# Minibinder mutations at the interface with Holliday junction resolvase

The target was Holliday junction resolvase.

Target sequence: MSSYGKRKGATFETSVMKWLRSKKVFAERLTKAGAKDEGDIVAMVAGQTYIFELKATKKIDLPKFWAEATVEAENYAKARGLDEIPPRYVIIKRRMAGIDKAWVVENLEQWIERNCE

Starting binder sequence: MDPWEEVFEKAKELAEEKGVKEAAKEIAELIKEVAEKYPKIDEITLANNINDVLLDLGNKKLALNVLEYLKEKGIIDEQIYQFMKFFVEKIPDQ

In silico complex, binder last:
Amino acid sequence: MSSYGKRKGATFETSVMKWLRSKKVFAERLTKAGAKDEGDIVAMVAGQTYIFELKATKKIDLPKFWAEATVEAENYAKARGLDEIPPRYVIIKRRMAGIDKAWVVENLEQWIERNCE
Amino acid sequence: MDPWEEVFEKAKELAEEKGVKEAAKEIAELIKEVAEKYPKIDEITLANNINDVLLDLGNKKLALNVLEYLKEKGIIDEQIYQFMKFFVEKIPDQ
């Protein structure tokens, strides 16, 4: 029996990654590193890197989630020597809904930077 | 059988039988053959599958050499190469 594919189990992170790939997005799960976590998923669309922090919890704490995503994107950039920190988003699982119905969350500062510059 | 699973299995055999550079060169040829056999595979889908094969192999030196040959052959461009290289570099050494 081939061991191909055993690296990735059936998780919310894997489901999101596979959904993104089905939309022709280059996406991969990031390895946990404790205090130096770089996010849960990294994706690349048209040369732009995106860092996703994934939450499948019942309680929603957006200030906390956003702070985590912010630090993780900073860590991602530092680990790779990037001049600019990639945009980051929080992806929030929706119970009783398909993966494509997950919320994608950012703050206003990032929204302005990405849409009005 | 999934052609990428076939590439993975053959890559494992090559890694056990040959030196790192020789195995990497042959693995890159296997990947090129899949791309040629299935020319409708878009560049990003190809990249996602290559990344899975290399990370699942779990051999950093081998994977780095495969990436070099793939870039040399024009199978992946510089941007994709650099992106994958960061993932491959995190494979634990043996």
């Amino acid at each position: 029996m081939s061991s191909y594919g055993k690296r990735k189990g059936a998780t919310f992170e894997t489901s999101v990654m596979k959904w993104l790939r089905s939309k022709k997005v280059f996406a991969e799960r990031l390895t946990k590193a404790g205090a130096k976590d770089e996010g849960d998923i990294v994706a690349m669309v048209a040369g732009q890197t995106y860092i996703f922090e994934l939450k499948a919890t019942k309680k929603i704490d957006l200030p906390k989630f956003w702070a985590e995503a912010t630090v993780e994107a900073e860590n991602y950039a530092k680990a790779r020597g990037l001049d600019e920190i990639p945009p980051r988003y929080v992806i929030i699982k929706r119970r009783m809904a398909g993966i494509d119905k997950a919320w994608v969350v950012e703050n206003l500062e990032q929204w302005i930077e990405r849409n009005c510059e | 059988m999934d052609p990428w699973e076939e590439v993975f299995e053959k890559a494992k055999e090559l890694a056990e039988e040959k030196g790192v550079k020789e195995a990497a060169k042959e693995i890159a040829e296997l990947i090129k053959e899949v791309a040629e056999k299935y020319p409708k595979i878009d560049e990003i889908t190809l990249a996602n599958n290559i990344n899975d094969v290399l990370l699942d192999l779990g051999n950093k030196k081998l994977a780095l050499n495969v990436l070099e040959y793939l870039k040399e052959k024009g199978i992946i461009d510089e941007q994709i190469y650099q992106f994958m290289k960061f993932f491959v570099e995190k494979i634990p050494d043996q």

All structures and effects on binding were computed, and none was measured in an experiment.

## The target's strands and N-terminal loop

The first variant, N51Y in binder helix 3, was predicted to bind far more weakly than its parent, the starting design. N51 had rested against target F26 and formed a hydrogen bond with target E28. With tyrosine, the binder could not be placed reliably, possibly because the ring was too bulky for a site that accommodated a small amide.

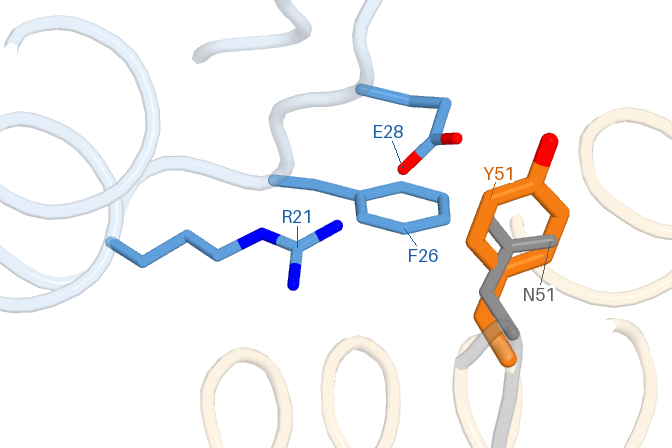
N51Y is shown with target R21, F26 and E28, with the old side chain in gray, the new one in orange and target residues in blue. Only one of the repeated predictions is pictured each time, with dashes for its possible hydrogen bonds; the description keeps to bonds found in a majority of the models.

Together, E5L in helix 1 and L55Q in helix 3 were predicted to be harmful. E5 had hydrogen-bonded to target S2 and touched target Y4, while L55 had lain against target R7 and E28. No dependable model of the complex emerged. Losing either the polar bond or the leucine packing could have been responsible.

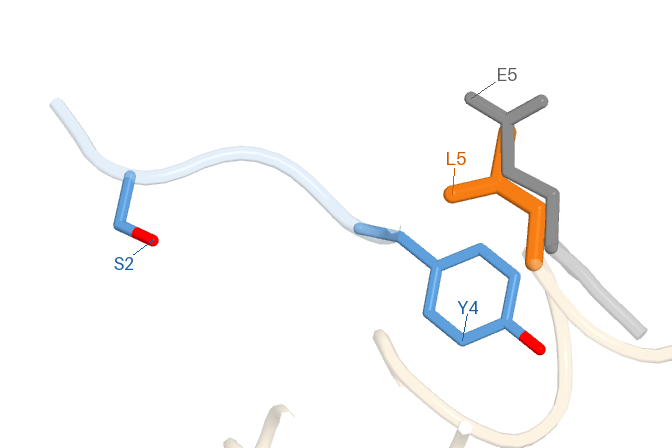
E5L is shown beside target S2 and Y4.

F83R, in helix 5, was far inferior by the score. The phenylalanine had occupied a hydrophobic patch formed by target F26, V42 and M44, and the arginine variant had no well-defined binding mode. Burying a charge among these nonpolar side chains was probably costly.

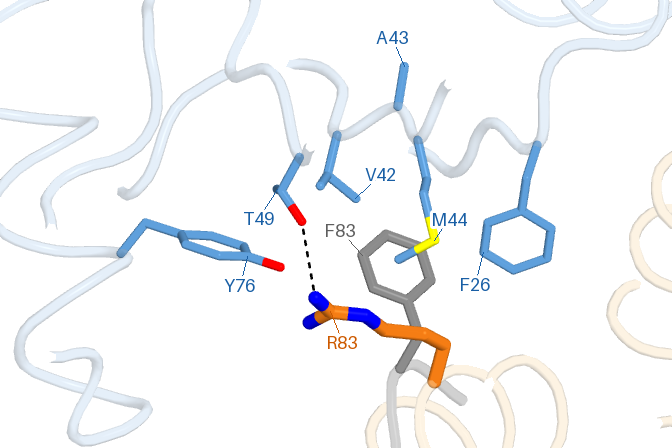
F83R is shown among target F26, V42, A43, M44, T49 and Y76.

## The C-terminal part of binder helix 5

Pairing E5L with F86Y was predicted to be neutral, and the starting design remained the parent. L5 kept the contact with target Y4 but lost those with target S2. Y86 still lay against target R80 and added hydrogen bonds to it and to target E38. Gains and losses may have canceled. Alternatively, E5L was nearly harmless and L55Q had caused the earlier decline, but neither was tested alone.

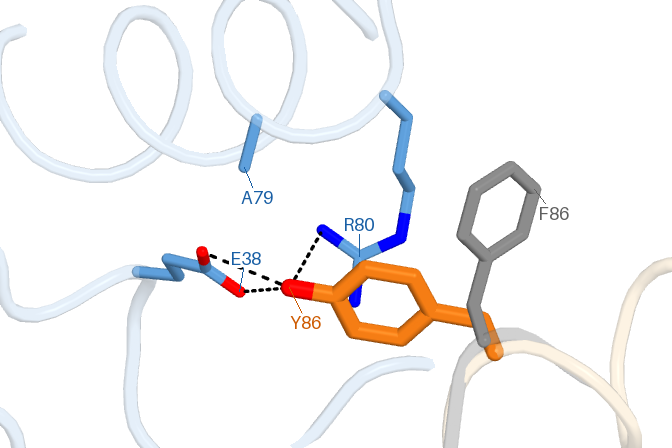
F86Y is shown with target E38, A79 and R80.

The F87L variant was expected to be a much stronger binder and became the parent. F87 had contacted target E28, L30 and V42, whereas leucine sat against target F26 and E28. Nearby, binder F83 gained contact with target A43 and binder F86 with target L82, while binder Q79 left target M44. The smaller hydrophobic side chain may have let helix 5 settle more closely onto the target's strands.

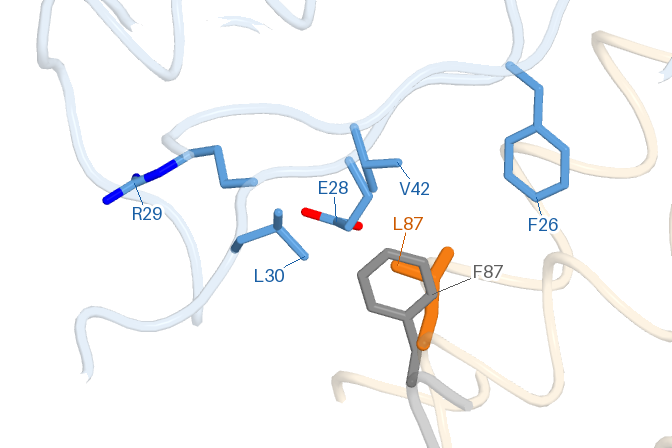
F87L is shown with target F26, E28, R29, L30 and V42.

On this background, F86Q was predicted to be beneficial and was carried forward. Glutamine preserved the ring's contacts with target R80 and L82 and also reached target Y76, with which it formed a hydrogen bond. A backbone hydrogen bond to target R80 appeared as well. This partly polar site seemed to favor a residue able both to pack and to hydrogen-bond.

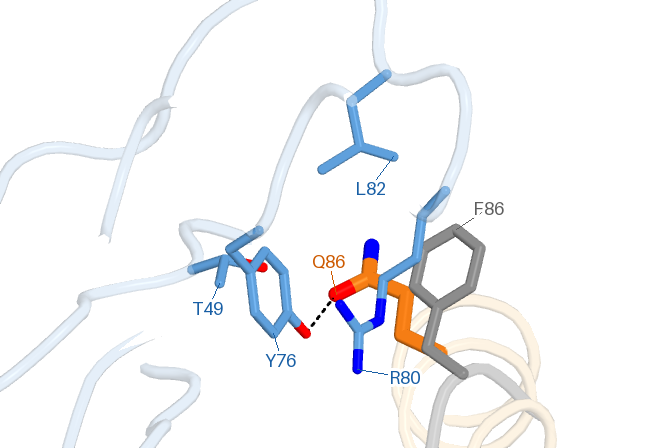
F86Q is shown among target T49, Y76, R80 and L82.

## Binder helix 4 and the face toward the target's N-terminus

V66T, in helix 4, was predicted to be harmless but offered no gain and was not kept. Neither valine nor the similarly shaped, more polar threonine made lasting contact with the target.

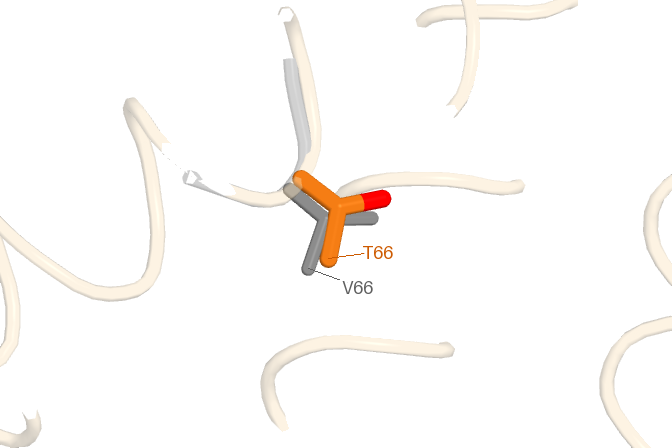
V66T is shown with no target residue near enough to be drawn.

The helix 1 mutation F8Y left the score essentially level, so the parent was retained. F8 had touched target S3 and Y4. Tyrosine maintained the aromatic contact and hydrogen-bonded to the serine. Such a bond may add little when water can satisfy the same groups.

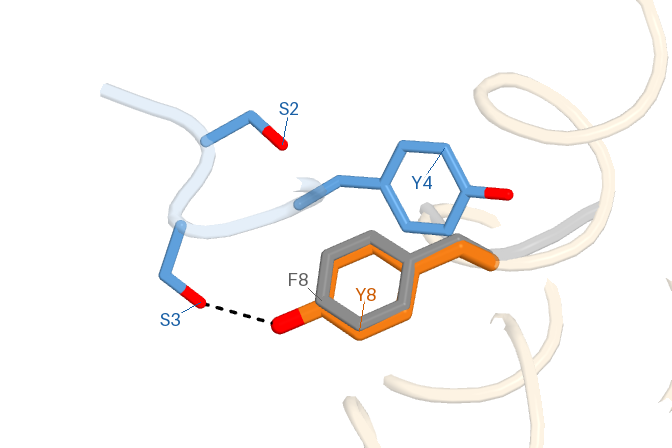
F8Y is shown alongside target S2, S3 and Y4.

A variant combining E5T and L55F was predicted to bind much more weakly. T5 lost the glutamate's hold on target S2 and Y4, and F55 only grazed target E28, where leucine had packed against both target R7 and E28. Binder F8 also separated from target Y4, and binder D52 lost its salt bridge to target K8. The grip on the N-terminal loop appeared to loosen, although the share due to each mutation was unresolved.

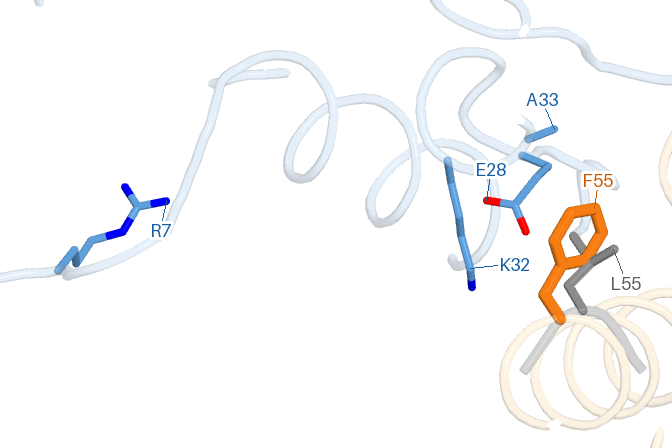
L55F is shown with target R7, E28, K32 and A33.

The charge reversal E9R in helix 1 was inferior by the score. E9 had hydrogen-bonded to target S2, but arginine found no stable partner. Bonds from binder E5, D52 and D56 to target S2, K8 and G5, respectively, also disappeared. A positive charge may have been unfavorable near a target loop that already carried R7 and K8.

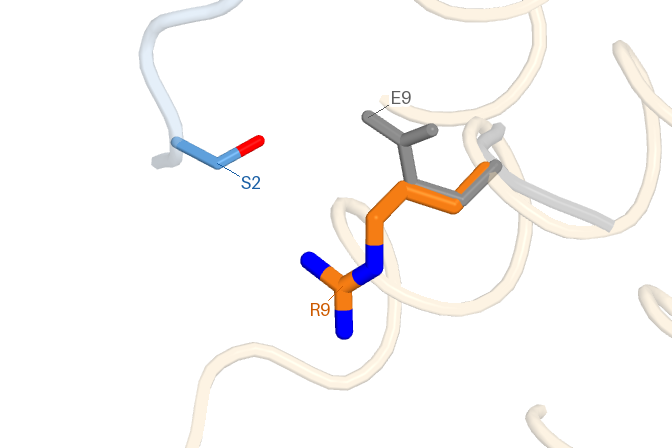
E9R is shown next to target S2.

## Target F26 and the neighboring basic residues

K40E, in a binder loop, and M84A, in helix 5, were jointly predicted to be helpful, and both entered the parent. Position 40 had no persistent target contact with either residue. Alanine retained the methionine's contact with target F26, and binder I80 now reached that ring too. Removing bulk may have allowed closer packing, while the added negative charge may have suited the basic target surface. The two contributions were not separated.

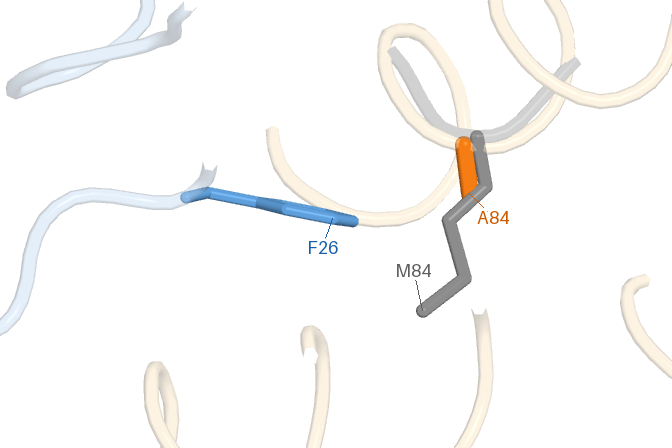
M84A is shown beside target F26.

Introducing D52L and L55F into helix 3 was predicted to be strongly deleterious. D52 had formed salt bridges with target R7, K8 and R21, despite lying near the like-charged target E28. L52 merely brushed target R21, F55 had only marginal contact with target E28, and binder E5 and F8 lost contacts with the N-terminal loop. Lost charge pairing was a plausible cause, but L55F had now appeared in two poorly scoring variants and could also have contributed.

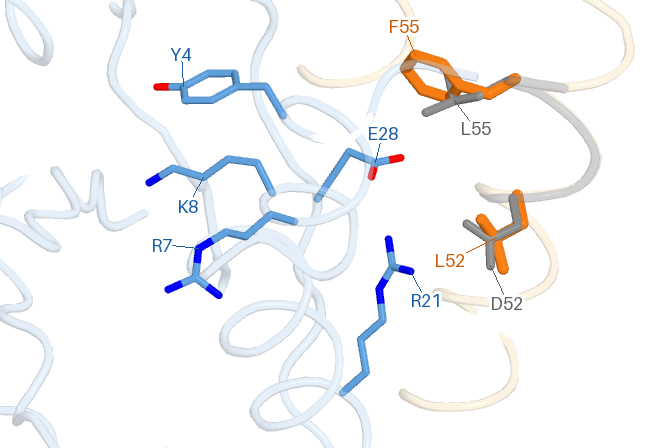
D52L and L55F are shown with target Y4, R7, K8, R21 and E28.

## Binder helices 5 and 3 along the target surface

E89D, in helix 5, was predicted to be neutral and was not adopted. The glutamate had only skimmed target R80, and aspartate made similarly faint contact with target A79 and R80. With the charge preserved, side-chain length seemed unimportant at this peripheral position.

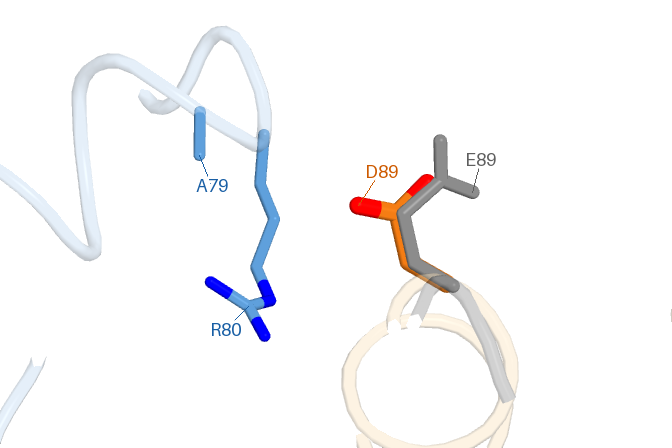
E89D is shown near target A79 and R80.

The Q86Y variant was expected to bind about as tightly as the parent, so glutamine stayed. Tyrosine hydrogen-bonded to target E38 instead of target Y76. It packed against target E38, V42, Y76 and R80 but no longer against target L82. The two polar residues appeared to offer comparable ways of filling this site.

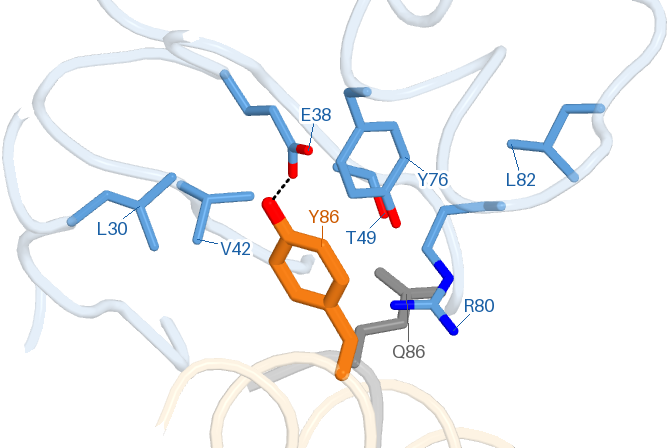
Q86Y is shown among target L30, E38, V42, T49, Y76, R80 and L82.

With L87K, much weaker binding was predicted. Leucine had rested on target F26 and E28, and the lysine variant yielded no trustworthy placement. Although target E28 offered an opposite charge, the position apparently called for a compact nonpolar side chain, consistent with leucine also outscoring phenylalanine.

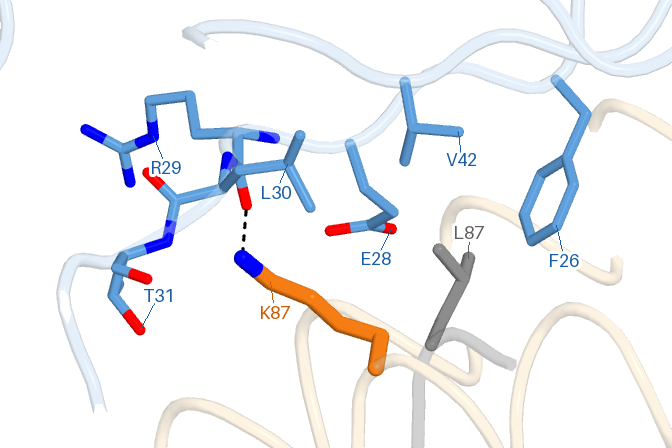
L87K is shown with target F26, E28, R29, L30, T31 and V42.

F83D was predicted to be very harmful. In the parent, F83 contacted target F26, V42, A43, M44 and T49. Aspartate held none of these contacts, and the binder shifted, losing interactions as far away as target S2, Y4 and R7. Charges of both signs had now scored poorly here, which supported a role for F83 as a hydrophobic anchor.

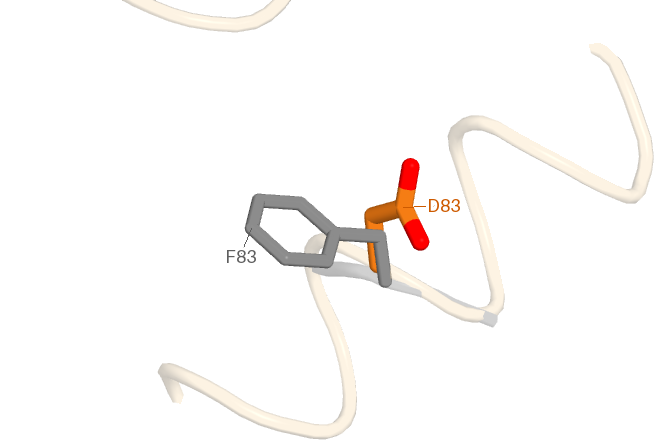
F83D is shown with the parent binder superimposed on the new pose and no target residue close enough to be drawn.

Q79W, also in helix 5, was markedly inferior by the score. Glutamine had touched target G47, whereas tryptophan lay on target M44. Binder D52 and D56 gained salt bridges to target K32, but binder W4, E5 and D52 lost interactions with target Y4, S2 and R7, respectively. Accommodating the large ring may have pulled the rest of the interface out of alignment.

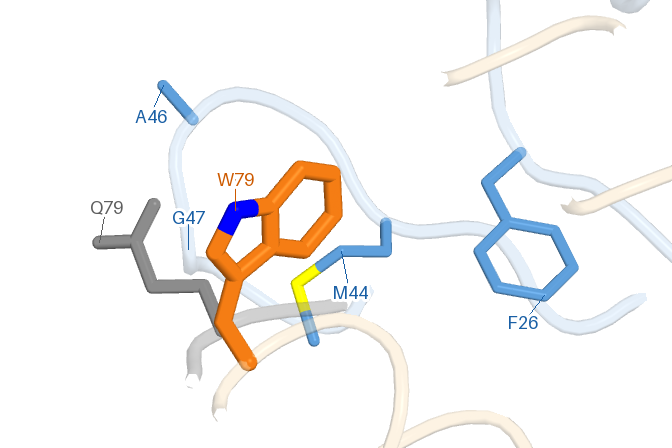
Q79W is shown with target F26, M44, A46 and G47.

The A84L variant was expected to be a far weaker binder. Leucine contacted target F26 as alanine had, but binder I80 lost that ring, binder Q86 no longer packed against target Y76, and binder E5 lost its bond to target S2. The branched side chain may have propped helix 5 away from the target, in keeping with alanine also having fared well in place of the longer, more flexible methionine.

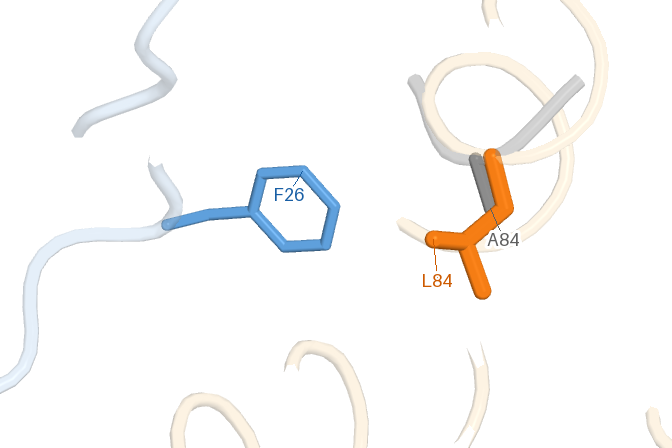
A84L is shown beside target F26.

In helix 3, N48V was predicted to be highly deleterious. Asparagine had hydrogen-bonded to target R21 and to the backbone of target V25 and A27. Valine retained the packing against target R21 and F26 but could not form those bonds, and binder W4 and E5 lost contacts with the N-terminal loop. Nonpolar contact alone seemed a poor substitute for an amide matched to the target's backbone.

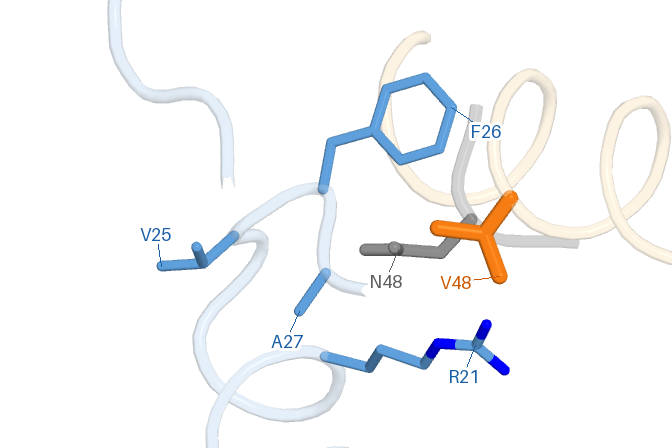
N48V is shown with target R21, V25, F26 and A27.

## The interface as a whole

The best design carried K40E, M84A, F86Q and F87L. It was far superior to the starting design by the score, and its interface was modeled with confidence.

Final binder sequence: MDPWEEVFEKAKELAEEKGVKEAAKEIAELIKEVAEKYPEIDEITLANNINDVLLDLGNKKLALNVLEYLKEKGIIDEQIYQFAKQLVEKIPDQ

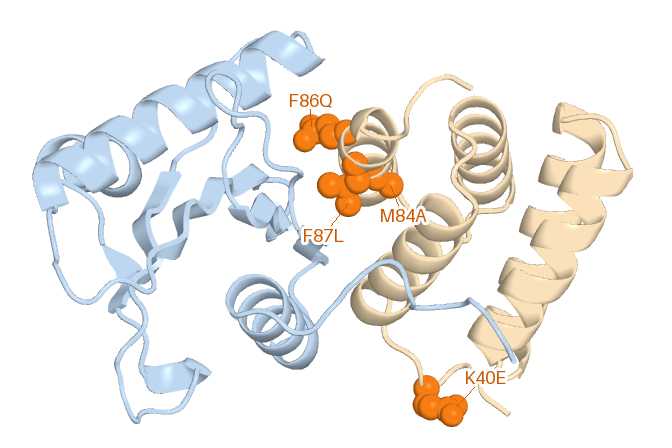
The final complex is shown with the target in pale blue, the binder in pale orange and the side chains that differ from the start as orange spheres.

The predictions favored close hydrophobic packing of binder helix 5 around target F26, V42 and M44. Phenylalanine suited binder position 83, leucine suited 87, and a small residue appeared best at 84, where alanine left room for binder I80 to join in. Beside this patch, binder position 86 did well with glutamine or tyrosine, each combining hydrogen bonding with packing near target Y76 and R80.

In binder helix 3, the predictions favored keeping the amides of N48 and N51, which bonded to the target's backbone and to target R21 and E28. They also supported an acidic D52 facing target R7, K8 and R21, with leucine at 55, although these positions were only changed in double mutants. In helix 1, phenylalanine or tyrosine at 8 and glutamate at 9 suited the target's N-terminal loop.

The changes to avoid, according to the models, were a charge at binder position 83, lysine at 87, arginine at 9, large rings at 51 or 79, leucine at 84 and loss of hydrogen bonding at 48. Conservative mutations at 66 and 89, away from the main contacts, made little predicted difference.